Scientist: The target is a TfoX N-terminal domain-containing protein from Gemmatimonas: MGSSQDYVDFVTERIALGARLTTRKMFGEYALYLDGKVLVLICDNSVFLKPLPANAALATGLPQGSPYPGAKAHWVLDELLEDRDRLQEILQVTADALPAPKPKTQKAAKTSKAANTKTAKTAKTSKTAKVAPKRRKP

The starting antibody Fv, with its heavy chain (HC) and light chain (LC) each numbered sequentially, is: VH: EVQLVESGGGLVQPGGSLRLSCAASGFTVSSYAMHWVRQAPGKGLEWVASIKIGYGNTYYADSVKGRFTISADTSKNTAYLQMNSLRAEDTAVYYCARAVSPDYSRRGIGYWGQGTLVTVSS VL: DIQMTQSPSSLSASVGDRVTITCRASQSVSDYLAWYQQKPGKAPKLLIYSASTLQSGVPSRFSGSRSGTDFTLTISSLQPEDFATYYCQQSFRRPWTFGQGTKVEIK

Folding the sequences together gives this model.
């Protein structure tokens, strides 16, 4: 159980969307945000995408799996890490279908100013107070 | 004692099917990631498929996607590899294997069966 | 896919020799690197995982190390039972990939 920071860095490099991507560590795993919207869980060094009607067609042929015990099935994006165009497309489509994030801090400036969220990530303070991946209803 | 015993290998014609079984003892298969790794005669090792039985997650090498299905029956403590549309290049010894630990399934393949030979030939 | 390149492909050595086998990953695999020993007609046996952690029951003459994407398996004093083929394997991301193997033979 658990994902390494090195794996998260690898995934964000493969996606290559720069400062639009941010991450938050949660209980030894990570949540990945695109433009402030949580859409991916990185668990056990695998990439799990929230299943939405909007991404189902683009996810054709991808396996499904649970990011943690009791979770709904998610699309597993691991094989797309070698297909950047498809990876960026499915992430963008998914983010477009998610509701706009609530303002928390100057997230865009703070994220890019921090240069690497890993040093500015006192994540337990921001994580426990605000965001859990499951604020979406099961 | 952890043991893994493969069975179901044999001679099959191209296009045919086989089902491999991996009977496990000394642990509960649902607690670990289980793997199939194959080795063609005189060649190296190739990862084929994995299952995280408690999660239901399955993963496949590109060379077998759409043809092979990994599964498990927890009541029999047994993992399976259903192999369809077999090709000559699928000829290999097939090993069933278990992860070192439940929490670090991606860090090593700690326990291996003896292997079962699959020969795909006319 | 992450390619794992082992060298040498084979070597000859005498009992008591220090043996070094290298494995290079085509990109970072962090420390998600394992070493296996395989004797003819037998299943592979895990020696080392997480680049440098000895599996239980493996003799201390085996050691592993990492420098960036370069990994080394060392046998400090080769024993008769160590004549085998050795494989590295990355488990950083799927597909999991093995090196091509290094055969260690009696000189």
């Amino acid at each position: 159980m658990g994902s390494s920071q090195d794996y998260v860095d690898f995934v964000t490099e493969r996606i290559a969307l720069g400062a639009r991507l941010t991450t938050r560590k949660m209980f030894g795993e990570y949540a990945l945000y695109l433009d402030g919207k949580v859409l991916v869980l990185i668990c056990d060094n695998s990439v799990f995408l929230k299943p939405l009607p909007a991404n189902a067609a683009l996810a054709t042929g991808l396996p499904q799996g649970s990011p943690y015990p009791g979770a709904k099935a998610h699309w597993v994006l691991d094989e797309l890490l070698e297909d950047r165009d498809r990876l960026q497309e499915i992430l963008q489509v998914t983010a477009d279908a998610l509701p706009a994030p609530k303002p928390k801090t100057q997230k865009a400036a703070k994220t890019s100013k921090a240069a690497n969220t890993k040093t500015a990530k006192t994540a337990k303070t921001s994580k426990t107070a605000k965001v859990a991946p499951k604020r979406r209803k099961p | 004692e952890v043991q893994l015993v493969e069975s179901g290998g044999g001679l099959v014609q191209p296009g045919g099917s086989l089902r491999l079984s991996c009977a496990a003892s000394g642990f509960t298969v649902s607690s670990y990631a289980m793997h199939w790794v194959r080795q063609a005669p005189g060649k190296g090792l190739e990862w084929v498929a994995s299952i995280k039985i408690g999660y239901g997650n399955t993963y496949y090498a590109d060379s077998v996607k759409g043809r092979f299905t990994i599964s498990a029956d927890t009541s029999k403590n047994t993992a399976y590899l259903q192999m369809n549309s077999l090709r000559a290049e699928d000829t290999a010894v097939y090993y069933c294997a278990r992860a070192v630990s439940p929490d670090y399934s991606r860090r090593g393949i700690g326990y291996w069966g003896q292997g079962t030979l699959v020969t795909v030939s006319s | 896919d992450i390619q794992m390149t082992q060298s040498p492909s084979s070597l000859s050595a005498s009992v008591g020799d220090r043996v070094t086998i290298t494995c290079r990953a085509s990109q970072s695999v962090s420390d998600y690197l394992a070493w296996y020993q395989q004797k003819p007609g037998k299943a592979p046996k895990l020696l080392i995982y997480s680049a440098s952690t000895l599996q239980s029951g493996v003799p201390s003459r085996f050691s592993g190390s990492r420098s960036g994407t370069d990994f080394t398996l060392t046998i400090s004093s080769l024993q008769p039972e160590d004549f085998a083929t050795y494989y590295c394997q990355q488990s950083f991301r799927r597909p999991w990939t093995f090196g091509q193997g290094t055969k260690v033979e009696i000189k």

Colleague: Every structure and binding effect discussed here is a computational prediction, not a measurement.

Scientist: What happens with HC Tyr104→Phe and LC Ser30→Thr?

Colleague: The candidate ranks lower, so the starting design remains the current lead. LC Ser30 hydrogen-bonds to and rests against target Asp6, while HC Tyr104 has no stable contact. The mutated Fv cannot be placed reliably, so it is unclear whether the added methyl or the missing hydroxyl matters.

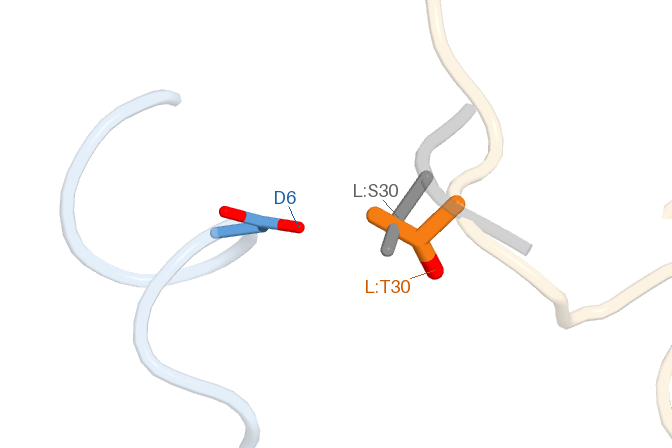
LC Ser30→Thr beside target Asp6, with the old side chain gray, the new one orange and target residues blue. Dashes in these pictures mark polar contacts in a single prediction; the discussion ignores those that don't recur across predictions.

Scientist: How about HC Tyr55→Arg with HC Asn57→Ser?

Colleague: Predicted binding is much weaker. In CDR-H2, Tyr55 lies against target Pro67, Tyr68 and Pro69, and Asn57 touches target Gly65 and hydrogen-bonds to the backbone of target Ser66. The candidate has no dependable pose. Arginine may suit those rings poorly, and serine may be too short, but the effects cannot be separated.

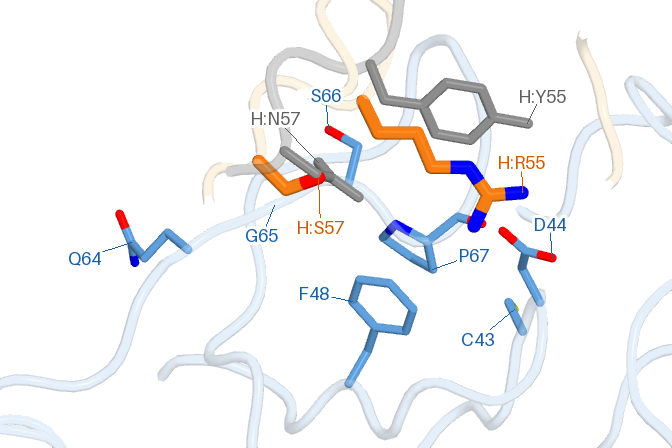
HC Tyr55→Arg and Asn57→Ser near target Gly65, Ser66 and Pro67.

Scientist: And HC Tyr104→Thr with LC Arg93→Phe?

Colleague: That outperforms the current lead in silico and replaces it. HC Thr104 in CDR-H3 hydrogen-bonds to target Asp44, which the tyrosine does not. In CDR-L3, Phe93 gives up arginine's salt bridge to target Glu82 but lies against target Phe10, Leu81 and Glu82. HC Asp103 loses a backbone hydrogen bond to target Met1. Either mutation could supply the gain.

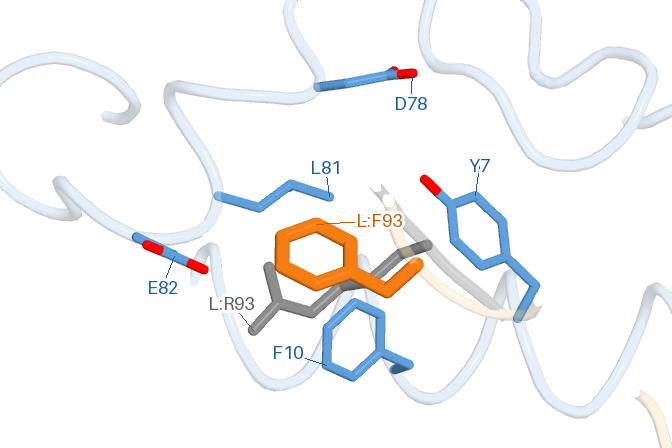
LC Arg93→Phe among target Phe10, Leu81 and Glu82.

Scientist: What does LC Arg94→Gln do?

Colleague: It is predicted to be harmless, without improving on the current lead, which stays. The arginine hydrogen-bonds to target Ser46 and forms a salt bridge with target Asp78; glutamine only grazes Asp78. HC Ser105 also loses a hydrogen bond to target Asp44, while LC Tyr32 settles against target Asn45. The arginine's bonds seem dispensable here.

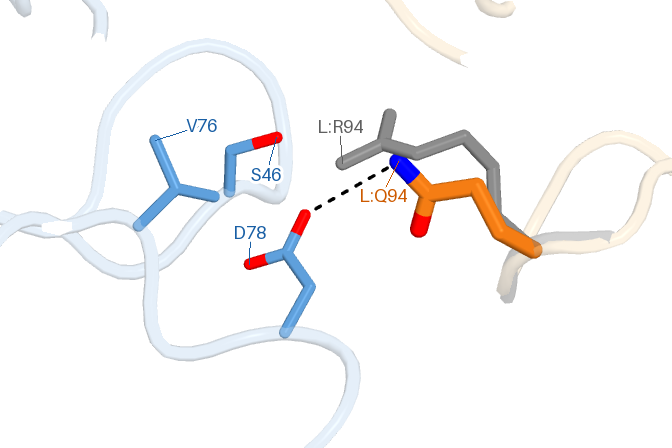
LC Arg94→Gln near target Ser46 and Asp78.

Scientist: What about HC Tyr55→Ile with LC Asp31→Gly?

Colleague: This candidate ranks far lower and is dropped. No reliable complex emerges. LC Asp31 has no lasting target contact, so I suspect HC position 55, where branched isoleucine cannot offer a flat ring to target Pro67, Tyr68 and Pro69. Still, glycine could loosen CDR-L1.

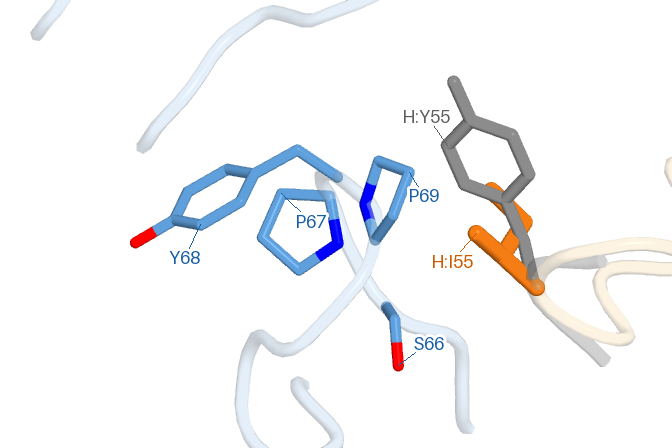
HC Tyr55→Ile beside target Pro67, Tyr68 and Pro69.

Scientist: And HC Tyr55→Arg paired with LC Phe92→Met?

Colleague: The pair is expected to reduce affinity sharply, and the current lead stands. It removes both the HC ring on the target's proline-containing loop and the LC ring against helix residues Asp6, Tyr7 and Phe10 of the target. The resulting pose is too uncertain to show which loss matters more.

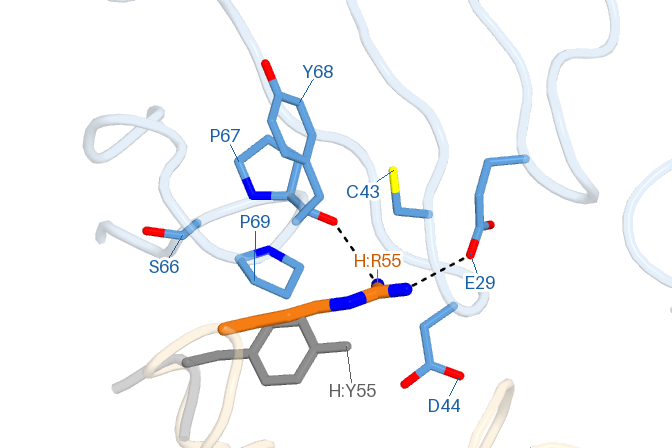
HC Tyr55→Arg near target Ser66, Pro67, Tyr68 and Pro69.

Scientist: What if LC Phe93→Arg restores the original residue?

Colleague: The ranking is about level, so the current lead keeps Phe93. Arginine trades contact with target Leu81 for the Glu82 salt bridge, still touching target Phe10. A hydrogen bond to target Asn45 passes from LC Tyr32 to the LC Phe92 backbone. Since either residue serves, HC Thr104 probably accounts for the earlier gain.

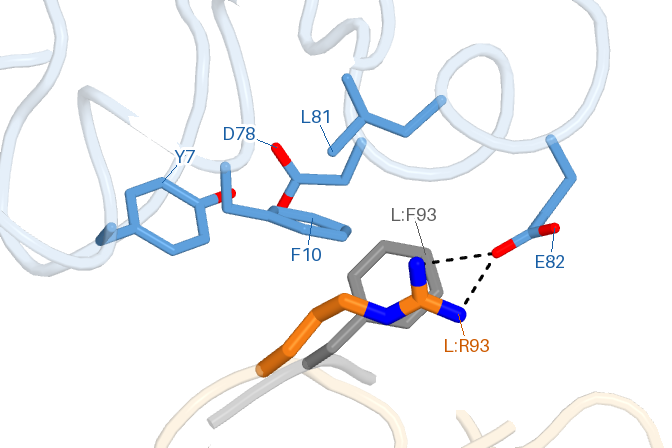
LC Phe93→Arg among target Phe10, Leu81 and Glu82.

Scientist: How do HC Asn57→Tyr and HC Ser105→Trp fare?

Colleague: They underperform badly in silico and are not kept. HC Asn57 bonds to the target's Ser66 backbone, and HC Ser105 holds target Asp44 through backbone and side chain. Large rings may crowd these close polar contacts, though no trustworthy pose is available to show it.

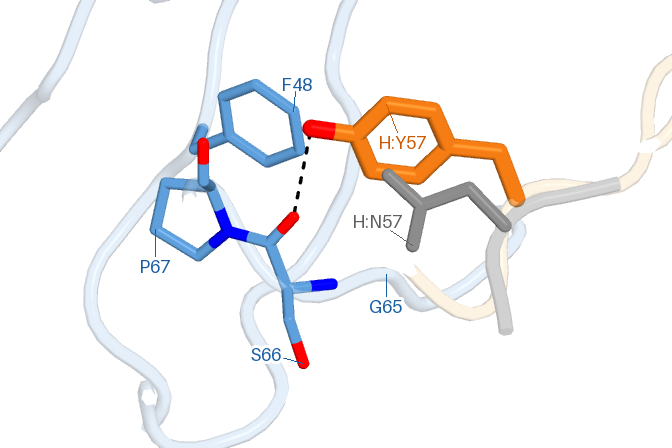
HC Asn57→Tyr near target Phe48, Gly65, Ser66 and Pro67.

Scientist: What about LC Phe92→Arg alone?

Colleague: It is predicted to be very harmful, so Phe92 stays. The ring's packing against target Asp6, Tyr7 and Phe10 gives way to no definite binding arrangement. This largely aromatic patch probably favors a hydrophobic partner over a flexible, charged one, even with an aspartate nearby.

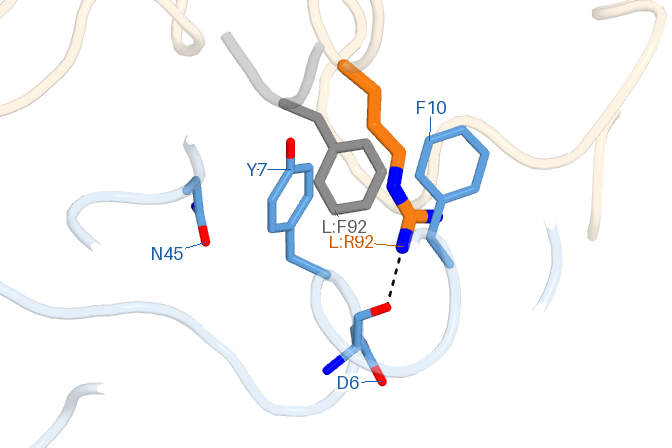
LC Phe92→Arg beside target Asp6, Tyr7, Phe10 and Asn45.

Scientist: And LC Tyr32→Asp?

Colleague: Predicted binding is stronger, making this the current lead. Both residues hydrogen-bond to target Asn45 from CDR-L1, but the neighbors shift. HC Arg106 loses hydrogen bonds to target Asp44, Asn45 and Ser46, instead bonding to the target's Gly2 backbone and resting on its Ser4. The LC Phe92 backbone gains a bond to target Asn45. A smaller, negative side chain may help that arginine settle along the target's N-terminus.

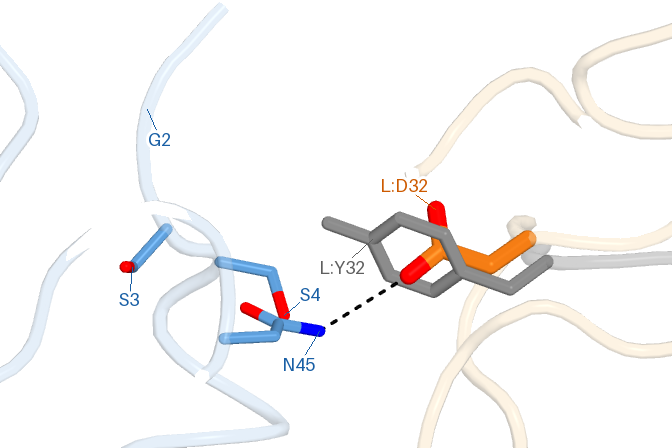
LC Tyr32→Asp near target Gly2, Ser3, Ser4 and Asn45.

Scientist: What comes of HC Asp103→Tyr with LC Phe92→Trp?

Colleague: The candidate ranks much lower and is set aside. LC Trp92 keeps phenylalanine's contacts, while HC position 103 exchanges contact with target Arg136 for a faint touch on target Met1. HC Arg106 loses its packing on target Ser4, LC Ser30 its packing on target Asp6, and LC Arg94 its bridge to target Asp78. Added bulk may disturb the fit, but neither mutation can be singled out.

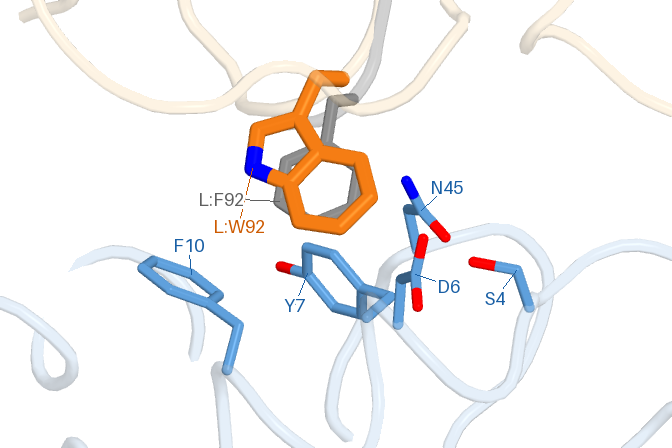
LC Phe92→Trp beside target Asp6, Tyr7, Phe10 and Asn45.

Scientist: How about HC Gly56→Pro with LC Phe93→Arg?

Colleague: Together they are expected to enhance affinity, and both enter the current lead. HC Pro56 brushes target Gly65 and Ser66, where glycine has no consistent contact, and HC Tyr55 now also meets Ser66. LC Arg93 leaves target Leu81, lies against target Tyr7 and Phe10, and bridges to target Glu82. LC Arg94 gains a salt bridge and a hydrogen bond with target Asp44, and an unfavorable approach of LC Asp1 to target Glu82 disappears. However, LC Asp32 loses its bond to target Asn45, and LC Phe92 leaves target Phe10. Proline may stiffen CDR-H2 usefully, since the same LC mutation is neutral in the earlier setting, but it is not tested alone.

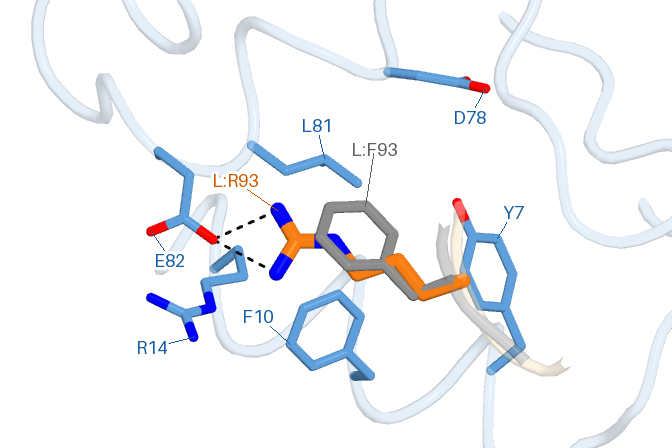
LC Phe93→Arg near target Tyr7, Phe10 and Glu82, with the old binder laid onto the new pose.

Scientist: And HC Pro102→Glu with HC Ile109→Leu?

Colleague: Predicted binding is essentially unchanged, as is the current lead. Neither CDR-H3 position holds a persistent target contact before or after. LC Phe92 regains target Phe10, with no evident benefit.

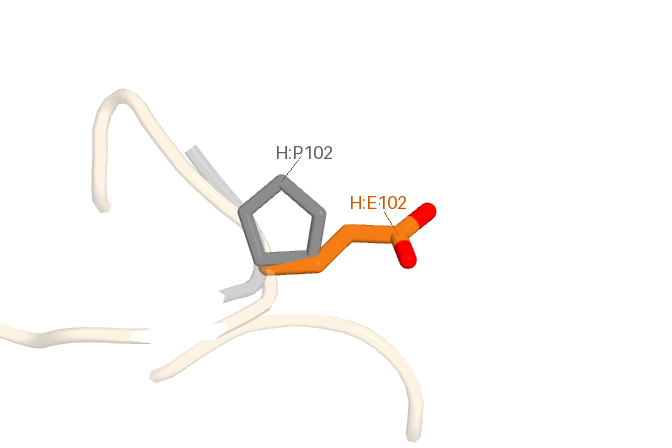
HC Pro102→Glu, with no target residue close enough to be drawn.

Scientist: What if HC Pro102→Glu comes with HC Arg106→Tyr?

Colleague: That underperforms by a wide margin in silico and is discarded. HC Glu102 again stays clear of the target. HC Arg106 runs along target Met1 through Ser4 and touches Asn45; tyrosine keeps target Gly2 and Asn45 and adds Asp44, but leaves the rest. HC Thr104 and LC Arg94 lose their bonds to target Asp44, and gains at target Phe10, Asn45 and Ser46 apparently do not compensate. Because Glu102 is tolerated with Leu109, Tyr106 is the likelier cause.

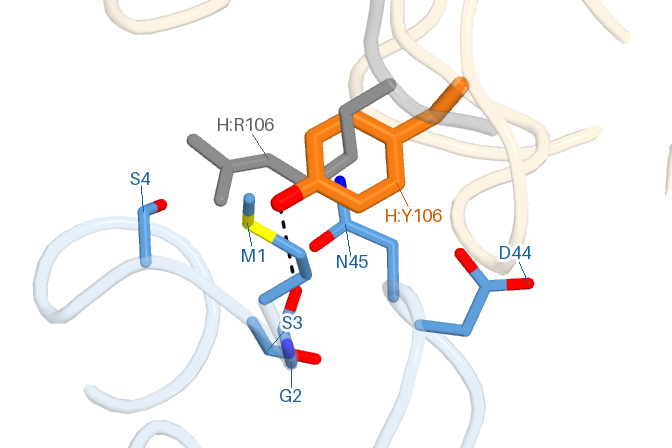
HC Arg106→Tyr near target Met1 through Ser4, Asp44 and Asn45.

Scientist: What about HC Ser105→Ala and HC Arg106→Phe?

Colleague: They are predicted to be strongly harmful, so neither is carried forward. Alanine lacks the hydroxyl that bonds to target Asp44, and phenylalanine lacks the charged, hydrogen-bonding tip that presumably suits the target's N-terminus. With no convincing pose, either loss may be responsible.

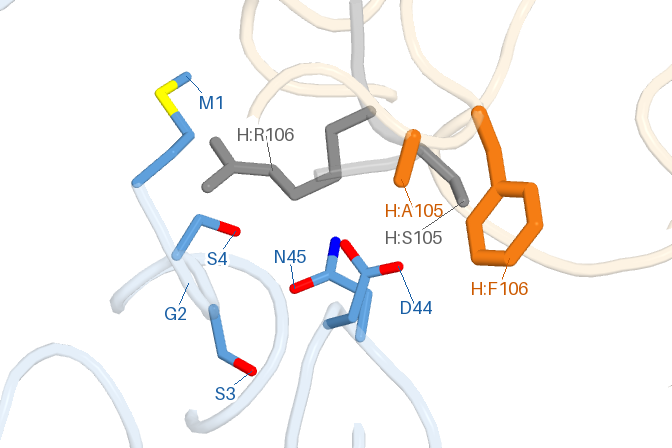
HC Arg106→Phe and Ser105→Ala, laid onto the earlier pose, near target Met1 through Ser4, Asp44 and Asn45.

Scientist: And HC Lys52→Leu with HC Arg106→Tyr?

Colleague: It ranks far below the current lead, and its placement on the target is unresolved. Leucine cannot make HC Lys52's salt bridge to target Asp44, and HC Arg106 is again missing from the target's N-terminus. Tyr106 already appears in a low-ranking candidate, so the lysine's own importance remains uncertain.

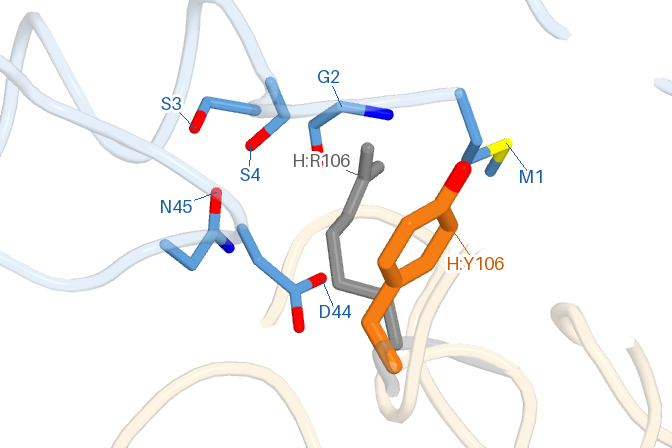
HC Arg106→Tyr, laid onto the earlier pose, near target Met1 through Ser4, Asp44 and Asn45.

Scientist: Which design is best overall?

Colleague: The current lead, carrying HC Gly56→Pro, HC Tyr104→Thr and LC Tyr32→Asp, with LC Arg93 restored. It ranks far higher than the start, and its interface is confidently predicted. Its sequence is: VH: EVQLVESGGGLVQPGGSLRLSCAASGFTVSSYAMHWVRQAPGKGLEWVASIKIGYPNTYYADSVKGRFTISADTSKNTAYLQMNSLRAEDTAVYYCARAVSPDTSRRGIGYWGQGTLVTVSS VL: DIQMTQSPSSLSASVGDRVTITCRASQSVSDDLAWYQQKPGKAPKLLIYSASTLQSGVPSRFSGSRSGTDFTLTISSLQPEDFATYYCQQSFRRPWTFGQGTKVEIK

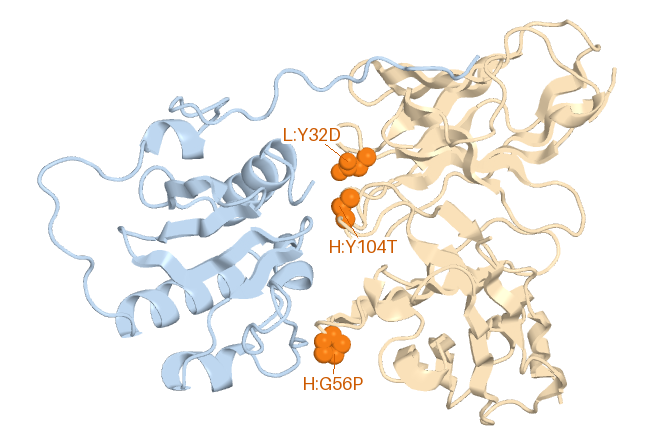
The whole final complex, with the target pale blue, the binder pale orange and side chains that differ from the start as orange spheres.

Scientist: What does this target want from a binder?

Colleague: The predictions favor surrounding target Asp44 with positive charges and small hydrogen-bond donors: HC Lys52, Thr104 and Ser105, plus LC Arg94, though glutamine is tolerated there in an earlier lead. They favor HC Arg106 along the target's N-terminus, with a small acidic residue at LC position 32.

For the target's Gly65 to Pro69 loop, they favor aromatic HC Tyr55, polar Asn57 and probably rigid Pro56. Against the helix bearing target Asp6, Tyr7 and Phe10, they favor phenylalanine at LC position 92, while LC position 93 accepts arginine or phenylalanine near target Glu82.

The clearest thing to avoid is arginine at LC position 92. Replacing HC Tyr55, Asn57 or Ser105, or putting a ring at HC position 106, also looks unfavorable, although that evidence comes entirely from paired mutations.